Mutating an antibody Fv against a HicB family antitoxin

A leucine on one of the target's helices stands out in this site, a hydrophobic side chain with acidic residues close by. The target is a bacterial HicB family antitoxin from a type II toxin-antitoxin system, and the binder is an antibody Fv. All structures and outcomes here are computed, and no affinity has been measured.

Target sequence: MRNYQFTVIVQQDEEGNYLAICPALQGCYAEGETPEEALGYLREVIQLHIEDRQARQEPIYEELFSQRLDIAA

Starting Fv: VH: EVQLVESGGGLVQPGGSLRLSCAASGFTFSDYEMSWVRQAPGKGPEWVANINKSGTITHYVDSVKGRFTISRDNAKNSLYLQMNSLRAEDTAVYYCARVRFPFPSFDYWGQGTLVTVSS VL: DIQMTQSPSSLSASVGDRVTVTCRASEFVSLFLNWYQQKPGKAPKVLIYAAVRLQSGVPSRFSGSGSGTDFTLTISSLQPEDFATYYCQQGWSRALTFGQGTKLEIK

The predicted pose of the binder on its target:
């Protein structure tokens, strides 16, 4: 068993639903009615994406760091 | 055991209204999102509407927006579909379906109730 | 909306055959792809969810594969009770859509 660490992002949509995203894995997200529910669901989705990449022998790259950038527009 | 029982189907003229009900048992109803899925004769299923656990967020297929309203009463373990301004193309068997997360799928379906929209 | 196209539309096969059905999404759906079986007069029944995961109580001769846009349902050794119509369905977008179906008939 390997332990992986991923940075995740939680956003809220216009309807008040929560979207949790794992940027390191393409197409890896989950929705929930609270941030905690969305994160809990995301753990299950991450597990599926790890299993899929392992079955196809594709690399899983882990993040070195993450940062918030201020951008004037 | 999970049970979903639809009722309220029938024959109605174009422009008419009909209200479908779904009685749920065998699971904690308020823990699940619910959908209505319909199937016209000889066709594949078509998702119609979804409602979140609390009933505060709803989504509809474009062809029914403004005409159909999904709602739920968690105290009564019941799901509803109010159908207004019915058209011939709304003729189908209507299923109540439970939605599983985080991998959205319809893991339990009722037996369906037939809605026929005809002159 | 994401269109789901199944192939073939129908096929005939014998008990014991290995059968494959394909499903193509018009857009990326990640691993959010489900397979259903429907027999005449009955509601659909989920067989495979999350592209590859077997629903509890479904025989292991059923399997799913694929990701992104191209998916396959496989029945490794066809049994008499497997003659039915099979549907794929994407769970990626809020406007959930089904394929048109693949009817599997006895030869």
């Amino acid at each position: 068993m390997r332990n992986y660490q991923f940075t995740v992002i939680v956003q809220q949509d216009e309807e008040g639903n929560y979207l949790a995203i794992c940027p390191a894995l393409q197409g890896c997200y989950a929705e929930g009615e609270t941030p905690e529910e969305a994160l809990g669901y995301l753990r299950e989705v991450i597990q599926l994406h790890i299993e899929d990449r392992q079955a196809r022998q594709e690399p899983i790259y882990e993040e070195l760091f993450s940062q918030r950038l201020d951008i004037a527009a | 055991e999970v049970q979903l029982v639809e009722s309220g189907g029938g024959l109605v003229q174009p422009g008419g209204s009909l209200r479908l009900s779904c009685a749920a048992s065998g699971f904690t109803f308020s823990d699940y999102e619910m959908s209505w899925v319909r199937q016209a004769p000889g066709k594949g299923p078509e998702w119609v509407a979804n409602i979140n656990k609390s009933g505060t967020i709803t989504h509809y297929v474009d062809s029914v927006k403004g005409r159909f309203t999904i709602s739920r009463d968690n105290a009564k373990n019941s799901l509803y579909l109010q159908m207004n301004s019915l058209r011939a193309e709304d003729t189908a068997v209507y299923y109540c379906a439970r939605v599983r997360f985080p991998f959205p799928s319809f893991d339990y379906w009722g037996q369906g109730t037939l809605v026929t929209v005809s002159s | 909306d994401i269109q789901m196209t199944q192939s073939p539309s129908s096929l005939s096969a014998s008990v014991g055959d290995r059968v494959t059905v394909t499903c193509r999404a018009s857009e990326f759906v990640s691993l959010f792809l489900n397979w259903y079986q429907q027999k005449p007069g009955k509601a659909p029944k989920v067989l495979i969810y999350a592209a590859v995961r077997l629903q509890s109580g479904v025989p292991s001769r059923f399997s799913g594969s694929g990701s992104g846009t191209d998916f396959t349902l496989t029945i490794s050794s066809l049994q008499p009770e497997d003659f039915a119509t099979y549907y794929c369905q994407q769970g990626w977008s809020r406007a959930l859509t089904f394929g048109q179906g693949t009817k599997l008939e006895i030869k």

Binder residues carry H: for the heavy chain or L: for the light chain, numbered sequentially along each. Unprefixed residues belong to the target.

That leucine is L48, and in the starting model H:F103, L:L31 and L:R53 gather around it. CDR-H3 lies against the helical residues Y41, E44 and V45, while CDR-L1 and CDR-L3 cover G27 and Y29. Salt bridges link H:K53 to E37, L:R53 to E51, and L:R94 to D13 and E31. Each mutant is built on the baseline, the best design so far, and compared with it.

Mutant H:H59L/H:F101L/L:F32H is predicted to preserve affinity. Leucine at H:59 gives up the histidine's hydrogen bond and packing with E15, while leucine at H:101 still rests on Y41. L:32 only grazes the target either way. Elsewhere, H:S54 gains a hydrogen bond to E33 and H:F103 leaves E44, so gains and losses may cancel. The baseline stays.

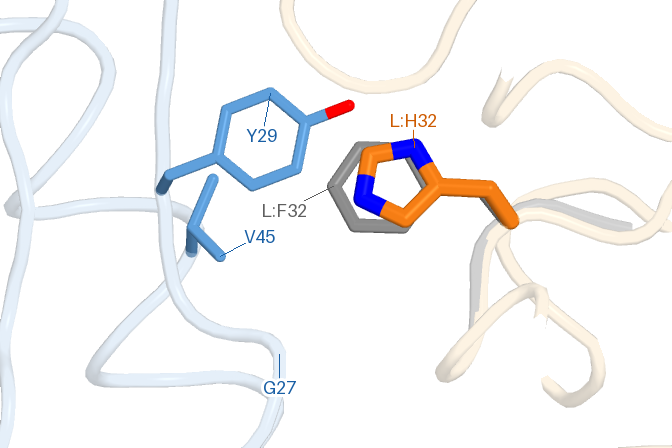
L:F32H near G27, Y29 and V45, with the old side chain gray, the new one orange and target residues blue. Each close-up shows one of several predicted models, with close polar atoms joined by dashes; the text follows the consensus of the predictions, so the two can differ.

In the model, L:L31H appears to boost binding. The CDR-L1 histidine keeps the leucine's packing against L48, H49 and D52 and adds a hydrogen bond to D52. A ring with polar nitrogens probably suits this partly hydrophobic, partly acidic patch better than a pure hydrocarbon. This becomes the baseline.

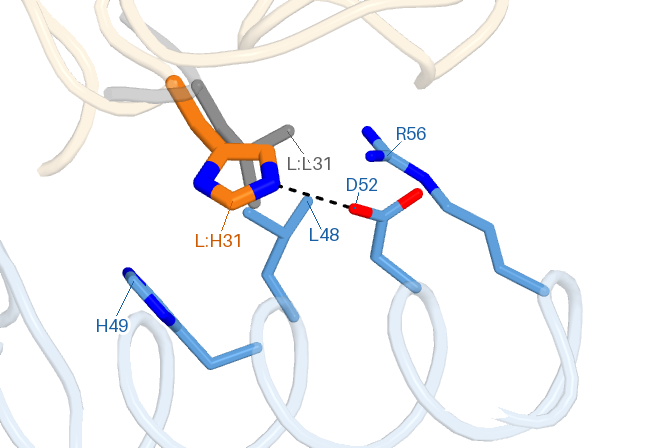
L:L31H beside L48, H49, D52 and R56.

Now take L:H31L/L:F32Y. Predicted binding is diminished. Restoring the leucine removes the D52 hydrogen bond, and L:A50 loses its contact with L48. The tyrosine packs on Y29 and hydrogen-bonds to its backbone, where phenylalanine only brushed it, but that apparently cannot make up the difference. Neither mutation is kept.

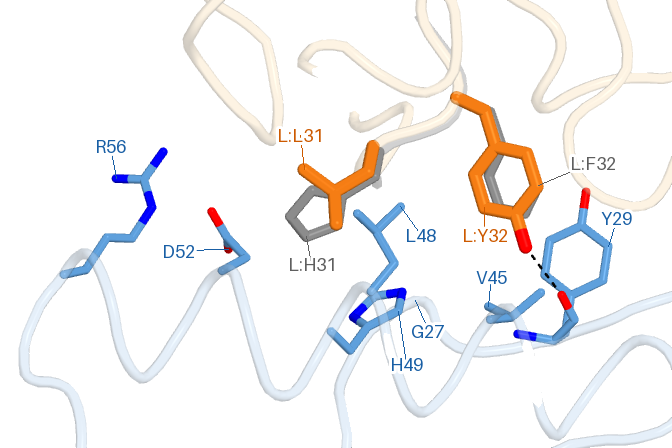
L:H31L/L:F32Y with G27, Y29, V45, L48, H49, D52 and R56.

Mutant L:G91M comes out as affinity-lowering in the prediction and is dropped. Neither residue makes steady contact with the target, so the contacts don't explain it. CDR-L3 may need glycine's flexibility or small size here.

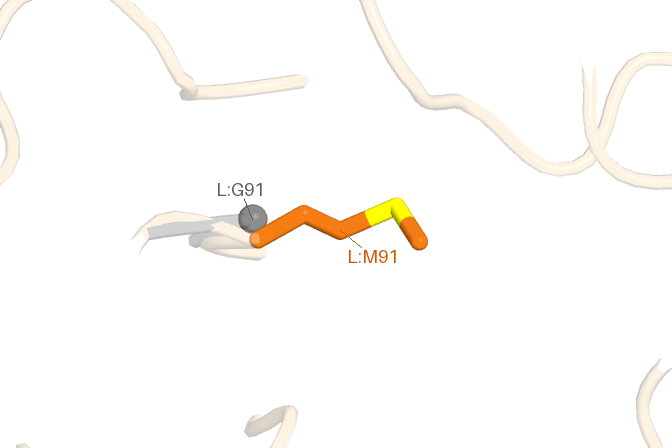
L:G91M, with no target residue close enough to draw.

Going by the model, H:S54Y/L:H31N appears to compromise binding severely. The mutant has no reliable pose, so its contacts are unknown. Tyrosine adds bulk in CDR-H2 where serine just skims E33, and asparagine lacks the ring that lies on L48, H49 and D52. Either could be responsible, and both are discarded.

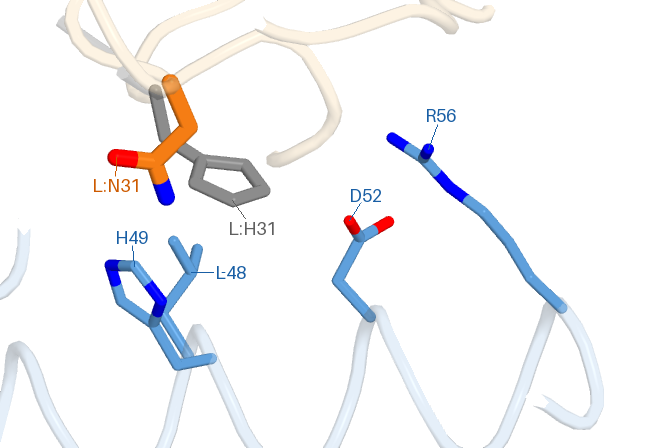
L:H31N laid onto the baseline pose near L48, H49, D52 and R56.

Here the mutation is H:K53A. Predicted binding is greatly diminished, and the Fv can no longer be placed with confidence. In the baseline, this CDR-H2 lysine packs on E33, shares a backbone hydrogen bond with it and forms a salt bridge to E37. Alanine has neither the reach nor the charge, which suggests the lysine is an anchor on this acidic patch. It stays.

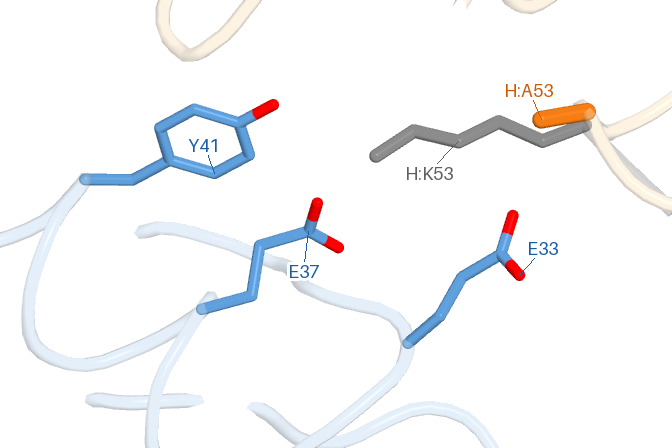
H:K53A laid onto the baseline pose near E33, E37 and Y41.

Mutant H:K53H/L:F28T/L:H31K is predicted to lower affinity sharply. No dependable pose emerges. Histidine is shorter than lysine and mostly uncharged, so it is a doubtful partner for E37. The mutant also removes the phenylalanine covering Q26 and G27 and the histidine bonded to D52, so blame can't be assigned. The baseline is unchanged.

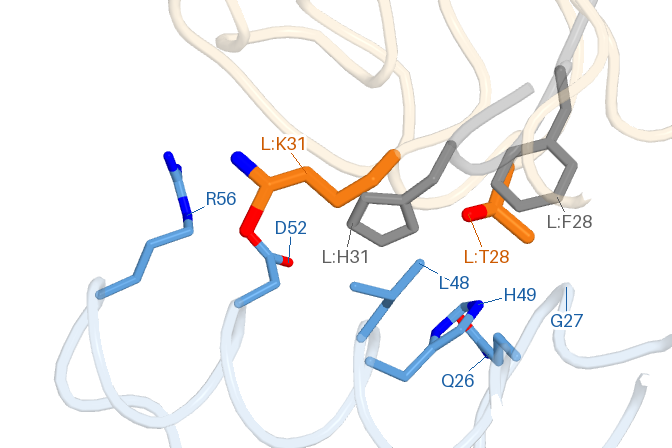
L:H31K and L:F28T with Q26, G27, L48, H49, D52 and R56.

By the calculation, H:V99L/L:V52I appears to strengthen binding. In CDR-L2, valine hardly reaches L48 and D52, whereas isoleucine, one carbon larger, packs against both. H:99 has no steady target contact before or after. Closer packing on the helix is the visible explanation, though an indirect effect through CDR-H3 is possible. Both mutations enter the baseline.

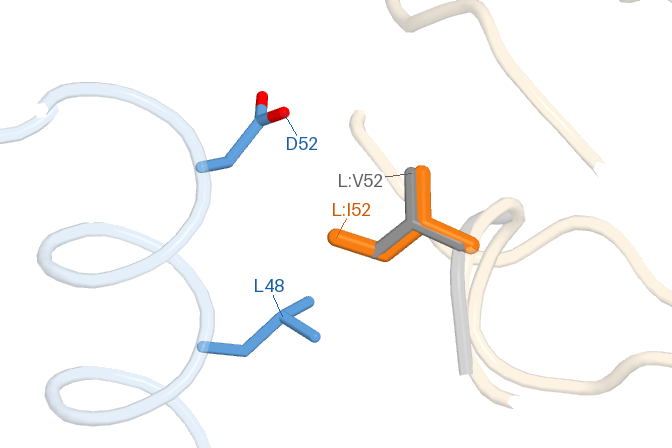
L:V52I next to L48 and D52.

Consider H:P102F/L:R53K. Predicted binding falls steeply, with no trustworthy pose. The proline fits against Y41, E44 and V45, where phenylalanine may be too large and would also free up the CDR-H3 backbone. Lysine keeps the arginine's charge but may not reproduce its packing on L48 and salt bridge to E51. Neither is adopted.

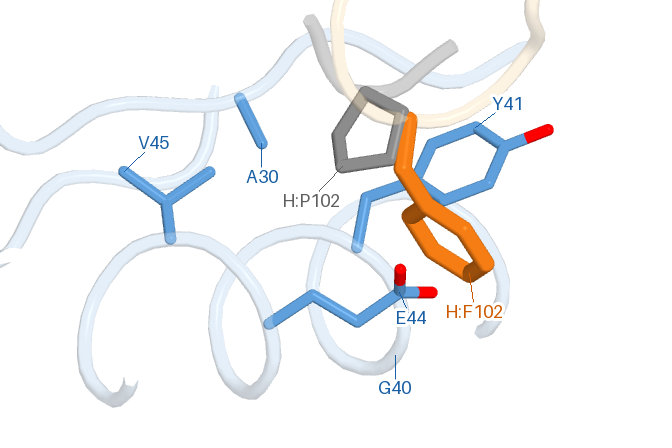
H:P102F laid onto the baseline pose among A30, G40, Y41, E44 and V45.

Mutant L:H31D/L:R53W is strongly affinity-lowering in the prediction and is set aside. There is no convincing pose to inspect, but the chemistry suggests a cause. Aspartate would put a negative charge beside D52, and tryptophan removes the positive partner of E51, so both work against the acidic part of this helix.

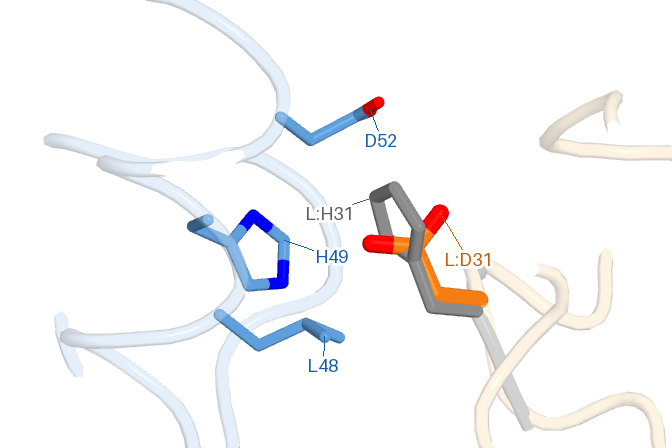
L:H31D laid onto the baseline pose near L48, H49 and D52.

As modelled, H:H59L/H:P102M appears to weaken binding drastically, leaving the pose uncertain. H:H59L gives up the histidine that bonds to E15, but it was tolerated in the first mutant. Suspicion therefore falls on the long, flexible methionine replacing the compact proline against Y41, E44 and V45. The baseline holds.

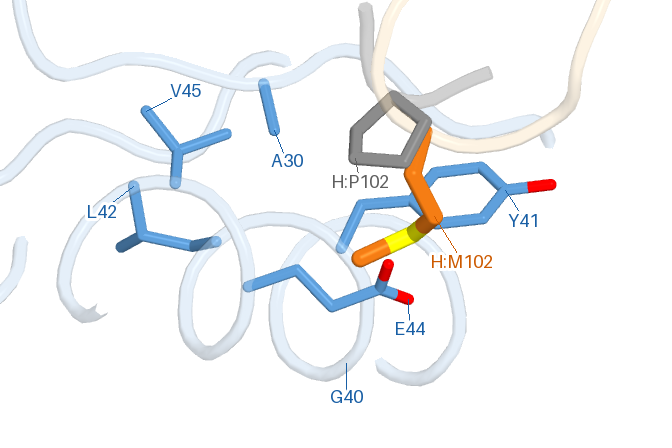
H:P102M laid onto the baseline pose among A30, G40, Y41, L42, E44 and V45.

Here the mutant is H:F103V/L:F28W/L:I52E. Predicted binding is much reduced. Valine loses the phenylalanine's contact with V45 and scarcely reaches L48. Tryptophan keeps G27 but not Q26, and L:S30 loses its hold on G27. Glutamate trades packing on L48 and D52 for a like charge near E51. New contacts from H:N52 to E33 and L:F32 to V45 apparently fall short of compensating, and nothing is kept.

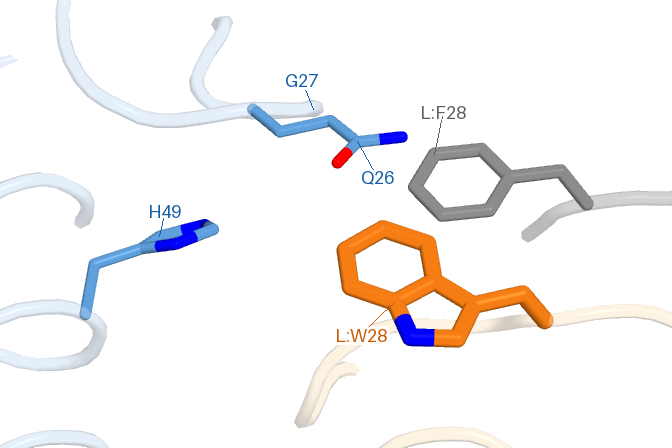
L:F28W near Q26, G27 and H49.

Mutant L:F32P is predicted to lower affinity and is not retained. In this baseline the phenylalanine packs on Y29, and proline makes no steady contact, although H:N52 picks up E33 and H:F103 picks up E44. Losing the ring may matter, or proline may distort CDR-L1 right beside L:H31.

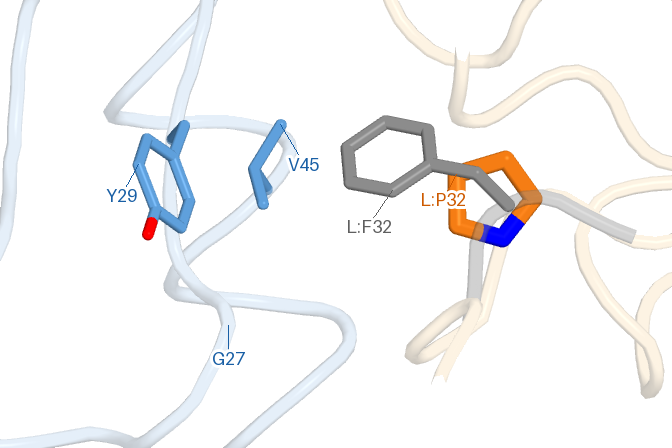
L:F32P near G27, Y29 and V45.

In the model, H:F101L alone appears to be neutral. Leucine packs on Y41 as phenylalanine does, so a hydrophobic side chain seems sufficient without an aromatic ring. H:N52 and H:S54 gain contacts with E33, and H:F103 with E44, to no clear benefit. The baseline stays.

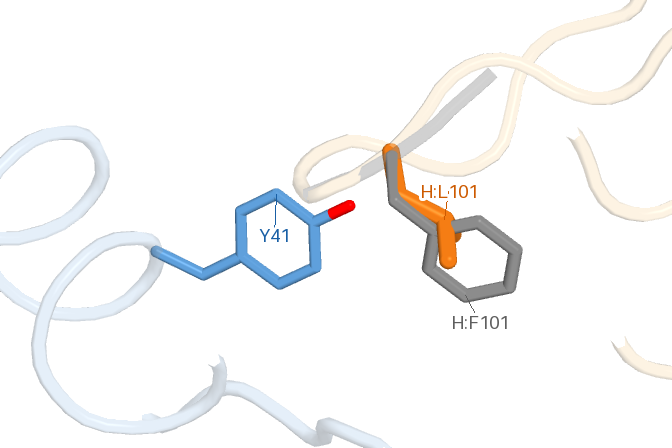
H:F101L against Y41.

Now consider L:W92V. Predicted binding is essentially unaffected. The CDR-L3 tryptophan packs on G27 and Y29 and has a backbone hydrogen bond with Y29, while valine only brushes Y29. H:F103 gains E44, but the contacts don't really explain why the loss costs so little. The mutation is not carried forward.

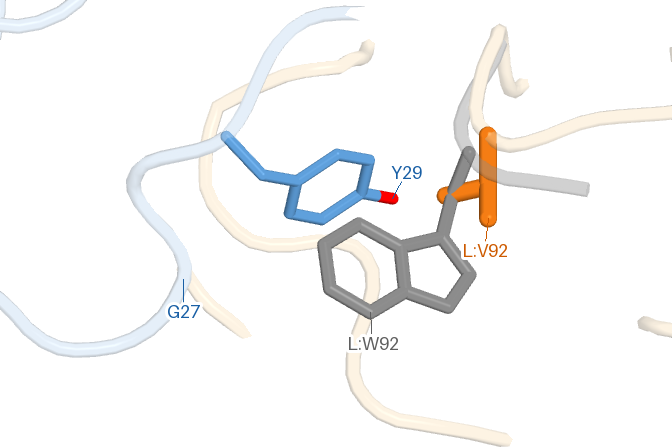
L:W92V near G27 and Y29.

Mutant H:P102A/L:G91L lowers the predicted affinity. Alanine keeps Y41 and E44 but loses V45, and leucine at L:91 only grazes Y29. CDR-H2 gains contacts with E33 and N17 without rescuing it. Since L:G91M was unfavorable alone, replacing the glycine could matter as much as replacing the proline. Both are dropped.

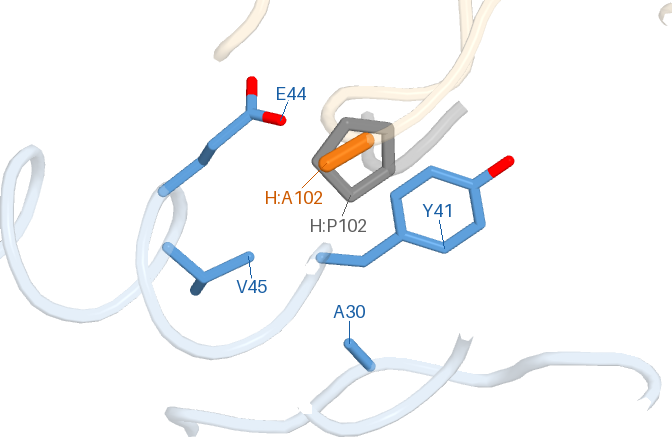
H:P102A with A30, Y41, E44 and V45.

By the calculation, H:F101L/H:P104R/L:W92Y appears to boost binding. Proline at H:104 has no steady target contact, but arginine reaches the strand, hydrogen-bonding to Y29 and forming a salt bridge with E31. Leucine keeps Y41, and tyrosine retains the tryptophan's contacts with G27 and Y29. L:S30 also gains a hydrogen bond to H49, and CDR-H2 adds packing on E33 and N17. The arginine is the likeliest contributor, though it is never tested alone. All three mutations are kept.

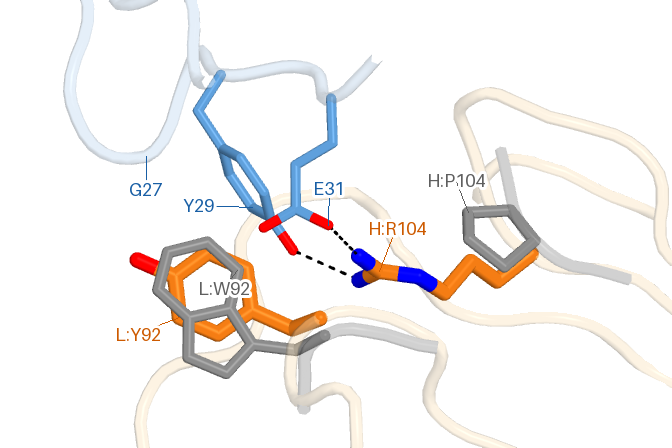
L:W92Y and H:P104R with G27, Y29 and E31.

That mutant is the best design overall, carrying H:V99L/H:F101L/H:P104R/L:L31H/L:V52I/L:W92Y. Its modelled interface is confident, and its predicted binding is far better than that of the starting Fv.

Final Fv: VH: EVQLVESGGGLVQPGGSLRLSCAASGFTFSDYEMSWVRQAPGKGPEWVANINKSGTITHYVDSVKGRFTISRDNAKNSLYLQMNSLRAEDTAVYYCARLRLPFRSFDYWGQGTLVTVSS VL: DIQMTQSPSSLSASVGDRVTVTCRASEFVSHFLNWYQQKPGKAPKVLIYAAIRLQSGVPSRFSGSGSGTDFTLTISSLQPEDFATYYCQQGYSRALTFGQGTKLEIK

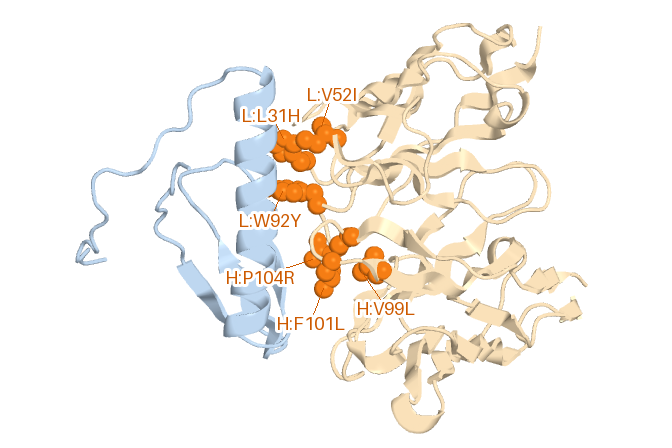
The whole final complex, with the target pale blue, the binder pale orange and side chains that differ from the start as orange spheres.

For this target, the predictions favor close packing on the helix, with positive or hydrogen-bonding side chains facing the surrounding carboxylates. The firmest evidence, from single mutations, supports lysine at H:53 for E33 and E37, histidine at L:31 for L48, H49 and D52, phenylalanine over proline at L:32, and glycine at L:91. Combined mutations suggest keeping proline at H:102 against Y41, E44 and V45, phenylalanine at H:103 and isoleucine at L:52 around L48, and arginines at L:53 and H:104 for E51 and E31. L:R94 also pairs with D13, E15 and E31 but is never varied.

There is more freedom at H:101, where leucine and phenylalanine both serve, and at L:92, which tolerates tryptophan, tyrosine or valine. The predictions argue against acidic residues near E51 and D52, bulky ones at H:102 or L:91, and removing the positive charges that meet the target's glutamates.